The starting design is a nanobody that sits against a bacterial VapC family toxin, from a type II toxin-antitoxin system, mainly through its CDR1 loop.

Target: MPEIFVDTVAWIALVNTRDSLHEKAKEVFANLRRRNYQFVTTEFVFLEFANALSAPDFRAKAAIFIEGLRKSAEIEIIPASSELFRLGFELYKNRSDKEWSIVDCISFIVMEEMKISEAFTEDHHFEQAGFIKLL

Starting nanobody: QVQLVETGGGLVQPGGSLRLSCTASGFFLRFYDVTWYRQAPGKQRELVAVISMKGNKTNYTDSVRGRFTISRDNTKNMVYLQMNSLKPEDTAVYYCNVPNGGSWGQGTQVTVSS

Folding the sequences together gives this model.
């Protein structure tokens, strides 16, 4: 079963109908579902997603969205852990020449450990790290 | 546990060849530029070769250019130094490292003598 990593920007694009990438994100997501992709994300990504959608207008929608993803068989959510933080932080610290956020670095570690080459994101940082972006 | 490990050193005659290997446990080399260094007895550690994380850029110190080739295989978490046309002045302990990396490994001894 093919796997793809889903980054914060893609979740935001899917939930927020006013996002400039909303229609494209819906199309890409639907196509990947038809091809029986397993979607992988992390609790660190959900942390970033929920923080971005903290305003009262979005908060209930974000909560319902996360709860729906937690129940979906197609979505694998990697739990936050001190080990993932440590590995991501080492990458973050050691690539001080890059603008990779610590959440990006944790995502890169998960992708490498699981041998996932594709990311559902428009974030060019994923290409810089050697991955293929699909948004 | 982040650890860089160098292997492939040995005793070789002038004009001979060796292939050194660098691997890491506890982190992925694919996210880093990797540099080979060497240190001869009583001398400072010097840069020998560098390879970019994607493998598309390489650079060498003048004394080894044309004789040594740095390469990488990110799927195996490995970086290599192919050393051809070896000279006695190449005798040193060879180390690999990453920018802003942690501690040095033990290195691998290369000895070129007749």
């Amino acid at each position: 079963m093919p796997e793809i990593f889903v980054d914060t920007v893609a979740w935001i694009a899917l939930v927020n109908t006013r996002d400039s990438l909303h229609e494209k994100a819906k199309e890409v997501f639907a196509n990947l579902r038809r091809r029986n992709y397993q979607f992988v994300t992390t609790e660190f990504v959900f942390l970033e997603f929920a923080n971005a959608l903290s305003a009262p207008d979005f908060r209930a929608k974000a909560a319902i969205f996360i709860e729906g993803l937690r129940k979906s068989a197609e979505i694998e959510i990697i739990p936050a852990s001190s080990e993932l933080f440590r590995l991501g932080f080492e990458l973050y610290k050691n690539r001080s020449d890059k603008e990779w956020s610590i959440v990006d670095c944790i995502s890169f570690i998960v992708m490498e450990e699981m041998k996932i080459s594709e990311a559902f994101t428009e974030d060019h940082h994923f290409e810089q790290a050697g991955f293929i972006k699909l948004l | 546990q982040v650890q860089l490990v160098e292997t492939g050193g040995g005793l070789v005659q002038p004009g001979g060849s060796l292939r050194l290997s660098c691997t890491a446990s506890g982190f992925f080399l694919r996210f880093y530029d990797v540099t080979w260094y060497r240190q001869a007895p009583g001398k400072q550690r010097e840069l020998v070769a560098v390879i970019s994380m994607k493998g598309n850029k390489t650079n060498y110190t003048d004394s080894v250019r044309g004789r040594f080739t740095i390469s990488r295989d990110n799927t195996k978490n490995m970086v290599y130094l192919q050393m051809n046309s070896l000279k006695p002045e190449d005798t040193a302990v060879y180390y690999c490292n990453v920018p802003n990396g942690g501690s040095w490994g033990q290195g691998t001894q290369v000895t070129v003598s007749s």

Numbering runs sequentially along each chain, not by an antibody scheme. The nanobody's F28, R30, F31 and Y32 lie across the target's helices and adjoining loops, while its CDR2 residue M53 rests on target A129. All structures and outcomes here are computed, with no experiment to confirm them.

Each design alters the template, the best design so far. Changes are always in the nanobody, and the residues they touch are the target's.

F28 lies against target I109, E112 and E113. R30 salt-bridges to E112, touches F131 and hydrogen-bonds to the backbone of A129 and G130. What do F28→Y and R30→I do?

Result: The design scores level with the template, which stays. Y28 adds a hydrogen bond to target E113, while I30 keeps only a nonpolar contact with E112. Gain and loss may cancel.

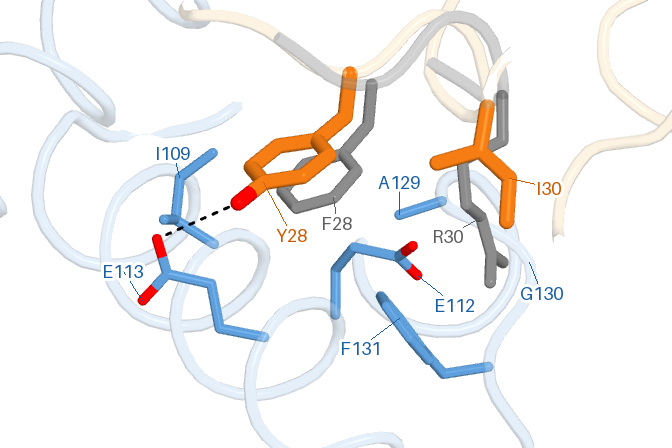
F28→Y and R30→I near target E112, E113 and F131, with old side chains gray, new ones orange and target residues blue. These views use one predicted model apiece and draw its polar contacts as dashes; the discussion ignores those that don't recur across predictions.

F31 nestles among target L91, F108, E112, A129 and F131, its backbone hydrogen-bonded to R95. Y32 touches L91, N94 and R95. How do F31→Y and Y32→K fare?

Result: They score far below the template, with no reliable placement on the target. A hydroxyl may fit poorly in F31's largely hydrophobic pocket, or lysine may be repelled by target R95.

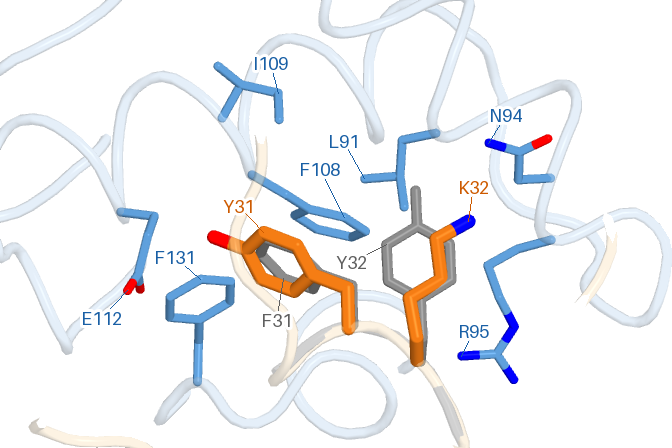
F31→Y and Y32→K, overlaid on the template's pose, near target L91, R95 and F108.

R30 pairs with target E112, and N100 in CDR3 grazes N94 and S96. What about R30→W with N100→S?

Result: This pair is expected to hurt badly, and the pose becomes uncertain. Isoleucine was tolerated at 30 alongside Y28, so tryptophan's bulk may matter more than the lost charge, though S100 could contribute.

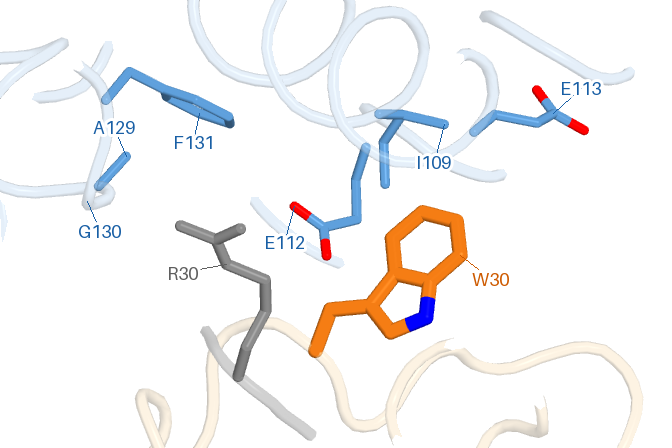
R30→W beside target E112, A129, G130 and F131.

G26 grazes target L87, Y32 lies on L91, N94 and R95, S52 has no steady partner, and P99 brushes N94. What follows from G26→R, Y32→E, S52→N and P99→K?

Result: The design outperforms the template in silico and replaces it. R26 salt-bridges to target E83, though it sits near the like-charged R86. E32 hydrogen-bonds to N94, N52 stays clear, and K99 skims N94, S96 and D97. The unchanged D33 gains a salt bridge to target R95, while nearing the acidic D97. Better charge pairing is a plausible reason, but no single change can take credit.

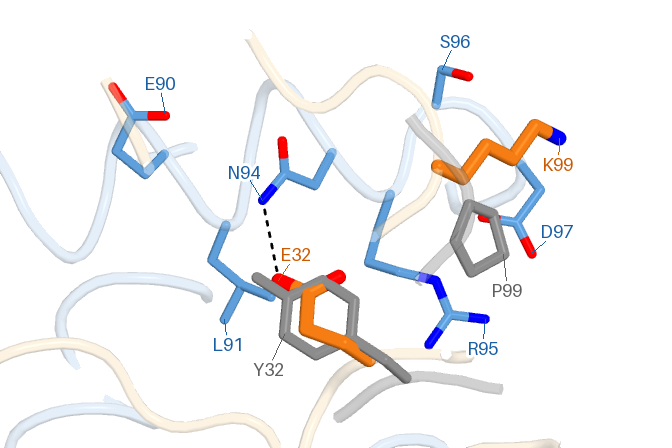
Y32→E and P99→K near target N94, R95, S96 and D97.

R26 pairs with target E83 and R30 with E112, F31 fills its pocket, and G101 brushes N94. Where do R26→G, R30→L, F31→G and G101→D lead?

Result: The design falls far below the template and finds no dependable pose. Glycine at 31 would leave the pocket empty, a likely cause, although both arginines go too.

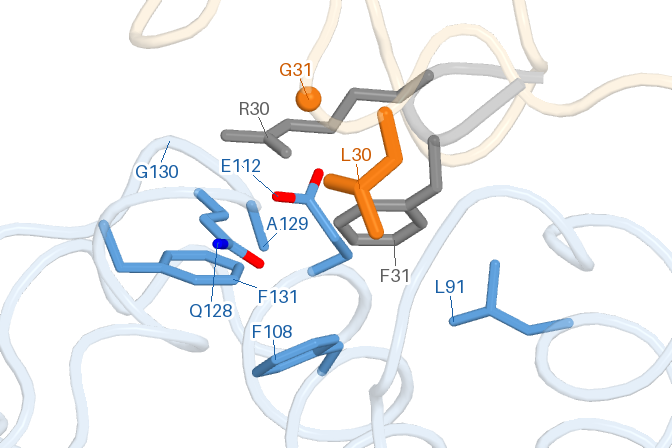
R30→L and F31→G near target L91, F108, E112 and F131.

R30 and F31 both touch target E112 and F131. What happens with R30→I and F31→L?

Result: They underperform severely in silico, leaving the placement unresolved. Since I30 was tolerated earlier, in a different background, suspicion falls on L31. Leucine is hydrophobic but may not fill the pocket as a flat ring does.

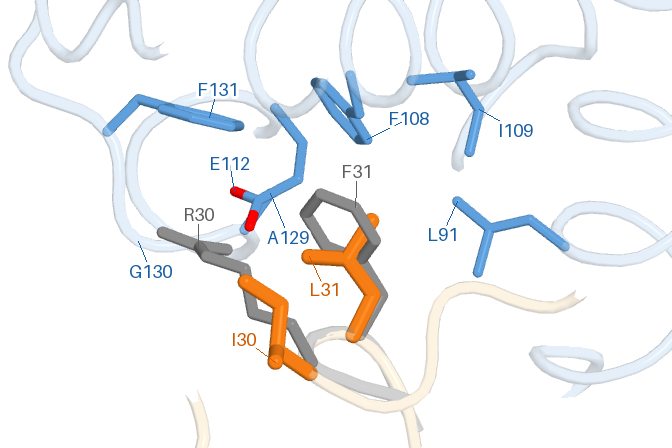
R30→I and F31→L, overlaid on the template's pose, near target L91, F108 and F131.

R26 reaches target E83, and F27 leans on E90. What is the effect of R26→T and F27→V?

Result: The pair scores below the template. T26 only grazes target L87, and V27 has no lasting contact. The shorter side chains probably cannot reach this helix well, though either change could be responsible.

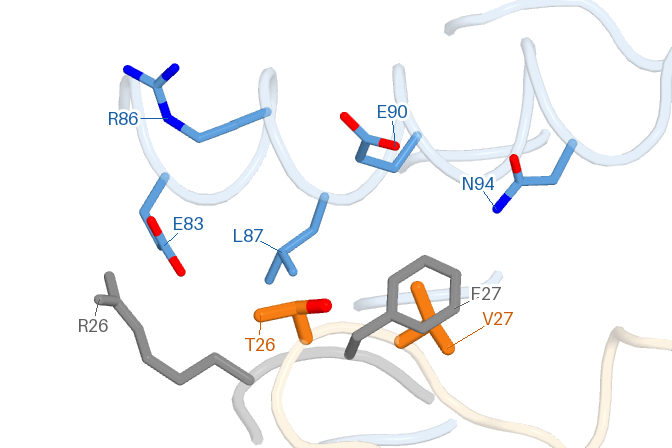
R26→T and F27→V near target E83, R86, L87 and E90.

R26 pairs with target E83, F28 lies on I109, E112 and E113, and E32 and N100 hydrogen-bond to N94 and S96 respectively. How do R26→G, F28→Y, E32→Y and N100→G compare?

Result: The design ties in silico, so the template stands. Y28 again bonds to target E113, and Y32 regains L91 and R95. Both glycines make only glancing contacts, and D33 loses its bridge to R95. The tyrosines may offset the lost polar contacts.

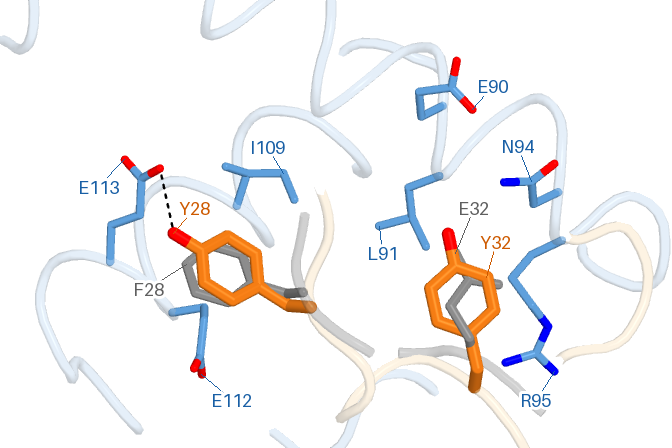
F28→Y and E32→Y near target L91, N94, R95 and E113.

R26, R30 and E32 engage target E83, E112 and N94 respectively, while G102 has no steady contact. What comes of R26→Y, R30→H, E32→M and G102→P?

Result: Heavy harm is expected from this set, which yields no trustworthy pose. It strips charged partners from across the interface, and proline may also distort CDR3.

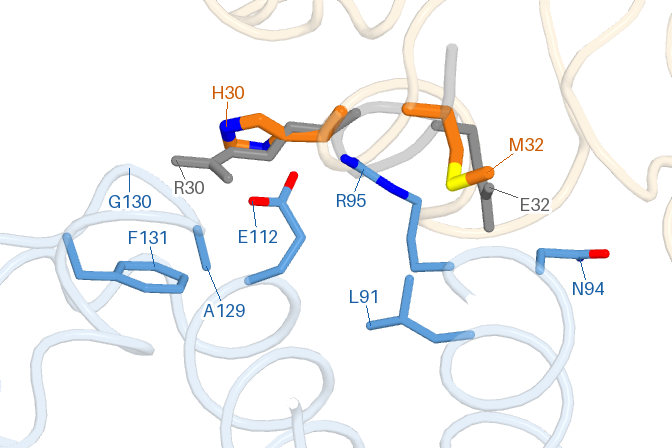
R30→H and E32→M near target N94, R95, E112 and F131.

R26 sits by target E83 and R86, and F28 covers I109, E112 and E113. How about R26→F with F28→I?

Result: The design scores far below the template, its position unsettled. Glycine at 26 was tolerated, so the lost salt bridge seems an insufficient explanation. Branched isoleucine may cover the helix poorly, or F26 may intrude.

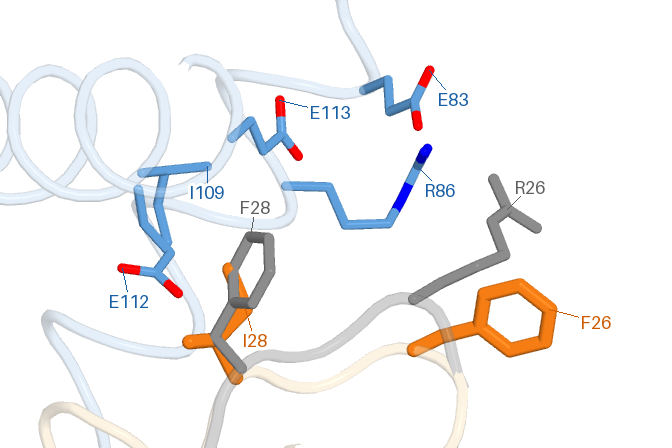
R26→F and F28→I near target E83, R86, I109 and E113.

F28 rests on target I109, E112 and E113, E32 bonds to N94, M53 touches A129, and G102 is free. What do F28→V, E32→H, M53→L and G102→H bring?

Result: In silico they underperform by a wide margin, and no clear pose emerges. Losing the ring at 28 is again a suspect, though the other changes cloud that reading.

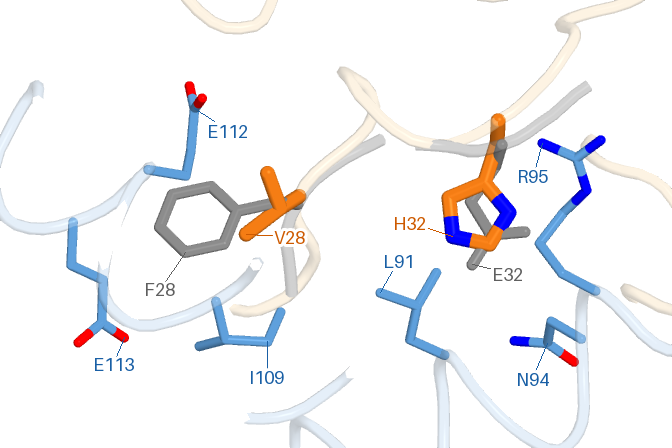
F28→V and E32→H near target N94, R95, I109 and E113.

F28 has those same partners, and G102 still has none. What about F28→Y with G102→D?

Result: The design scores above the template and takes its place. Y28 keeps its packing and hydrogen-bonds to target E113, while D102 grazes K93. N100 gains a bond to the backbone of target N94, and R30 loses its packing on E112 and its bond to A129. The tyrosine hydroxyl plausibly helps, but it is never tested alone.

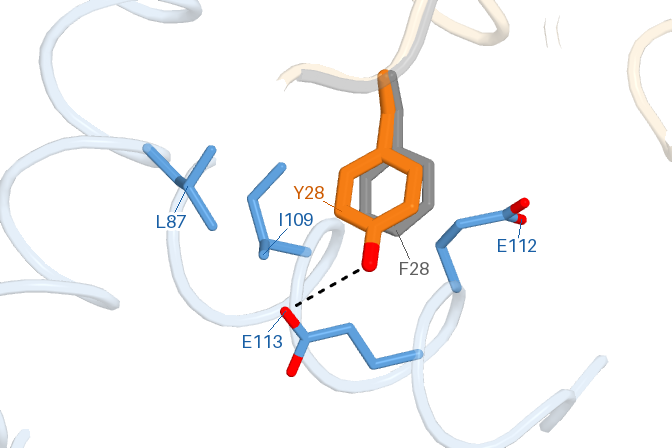
F28→Y beside target L87, I109, E112 and E113.

Y28 bonds to target E113, F31 occupies the pocket by F108, D33 pairs with R95, and M53 meets A129. How do Y28→H, F31→R, D33→E and M53→A fare?

Result: They are expected to hurt greatly, and the model cannot place the nanobody with confidence. Putting arginine's charge in a hydrophobic pocket is a likely cause, though not an isolated one.

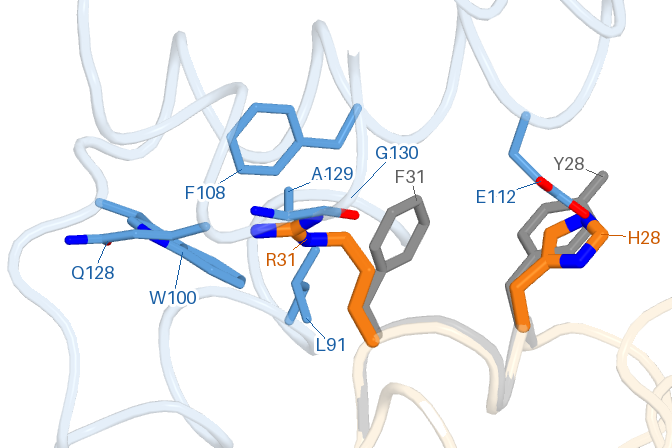
Y28→H and F31→R, overlaid on the template's pose, near target L91, F108 and E112.

K54 brushes target Q128, and N100 hydrogen-bonds to S96 and the backbone of N94. What follows from K54→A and N100→G?

Result: Little difference is expected, and the template is kept. A54 loses touch with the target and G100 only skims N94, suggesting that these peripheral contacts count for little.

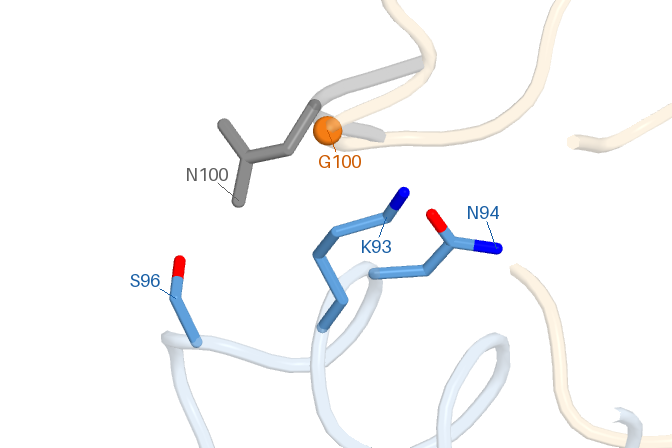
N100→G near target K93, N94 and S96.

Neither L29 nor V34 touches the target steadily. What do L29→I and V34→M do?

Result: The design outperforms the template in silico and succeeds it. Neither new residue reaches the target. Q1 and F27 lose their contacts with target E90, and N100 its bond to N94. The contacts do not explain the gain, though internal packing may support CDR1 differently.

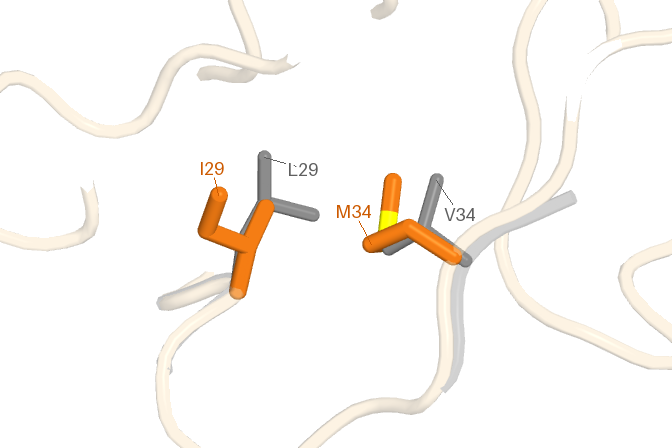
L29→I and V34→M, with no target residue close enough to be drawn.

This last design is the best overall. It carries G26→R, F28→Y, L29→I, Y32→E, V34→M, S52→N, P99→K and G102→D, and scores far above the start, with a moderately confident predicted interface.

Final nanobody: QVQLVETGGGLVQPGGSLRLSCTASRFYIRFEDMTWYRQAPGKQRELVAVINMKGNKTNYTDSVRGRFTISRDNTKNMVYLQMNSLKPEDTAVYYCNVKNGDSWGQGTQVTVSS

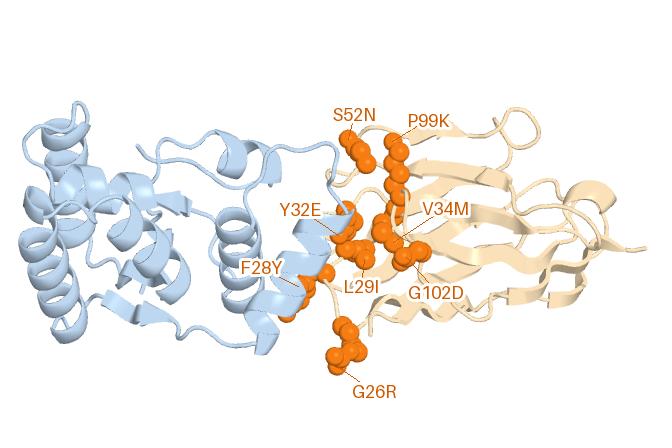
The final complex, with the target pale blue, the nanobody pale orange and side chains that differ from the start as orange spheres.

The predictions favor an interface built on CDR1. At its center is phenylalanine 31, among target L91, F108, I109, A129 and F131. Position 28 suits an aromatic ring over target I109, with tyrosine also reaching E113. Arginine at 30 complements target E112, though it is not indispensable. Glutamate or tyrosine at 32 can meet target N94, and D33 can pair with R95. At the edges, R26 ends up against target R86, framework V2 against E90 and M53 against A129, while positions 54 and 100 appear forgiving.

The predictions argue against replacing F31, putting isoleucine or valine at 28, placing tryptophan at 30, or shortening 26 and 27 together. Each warning rests on changes made in combination, so the blame on any one position remains an inference.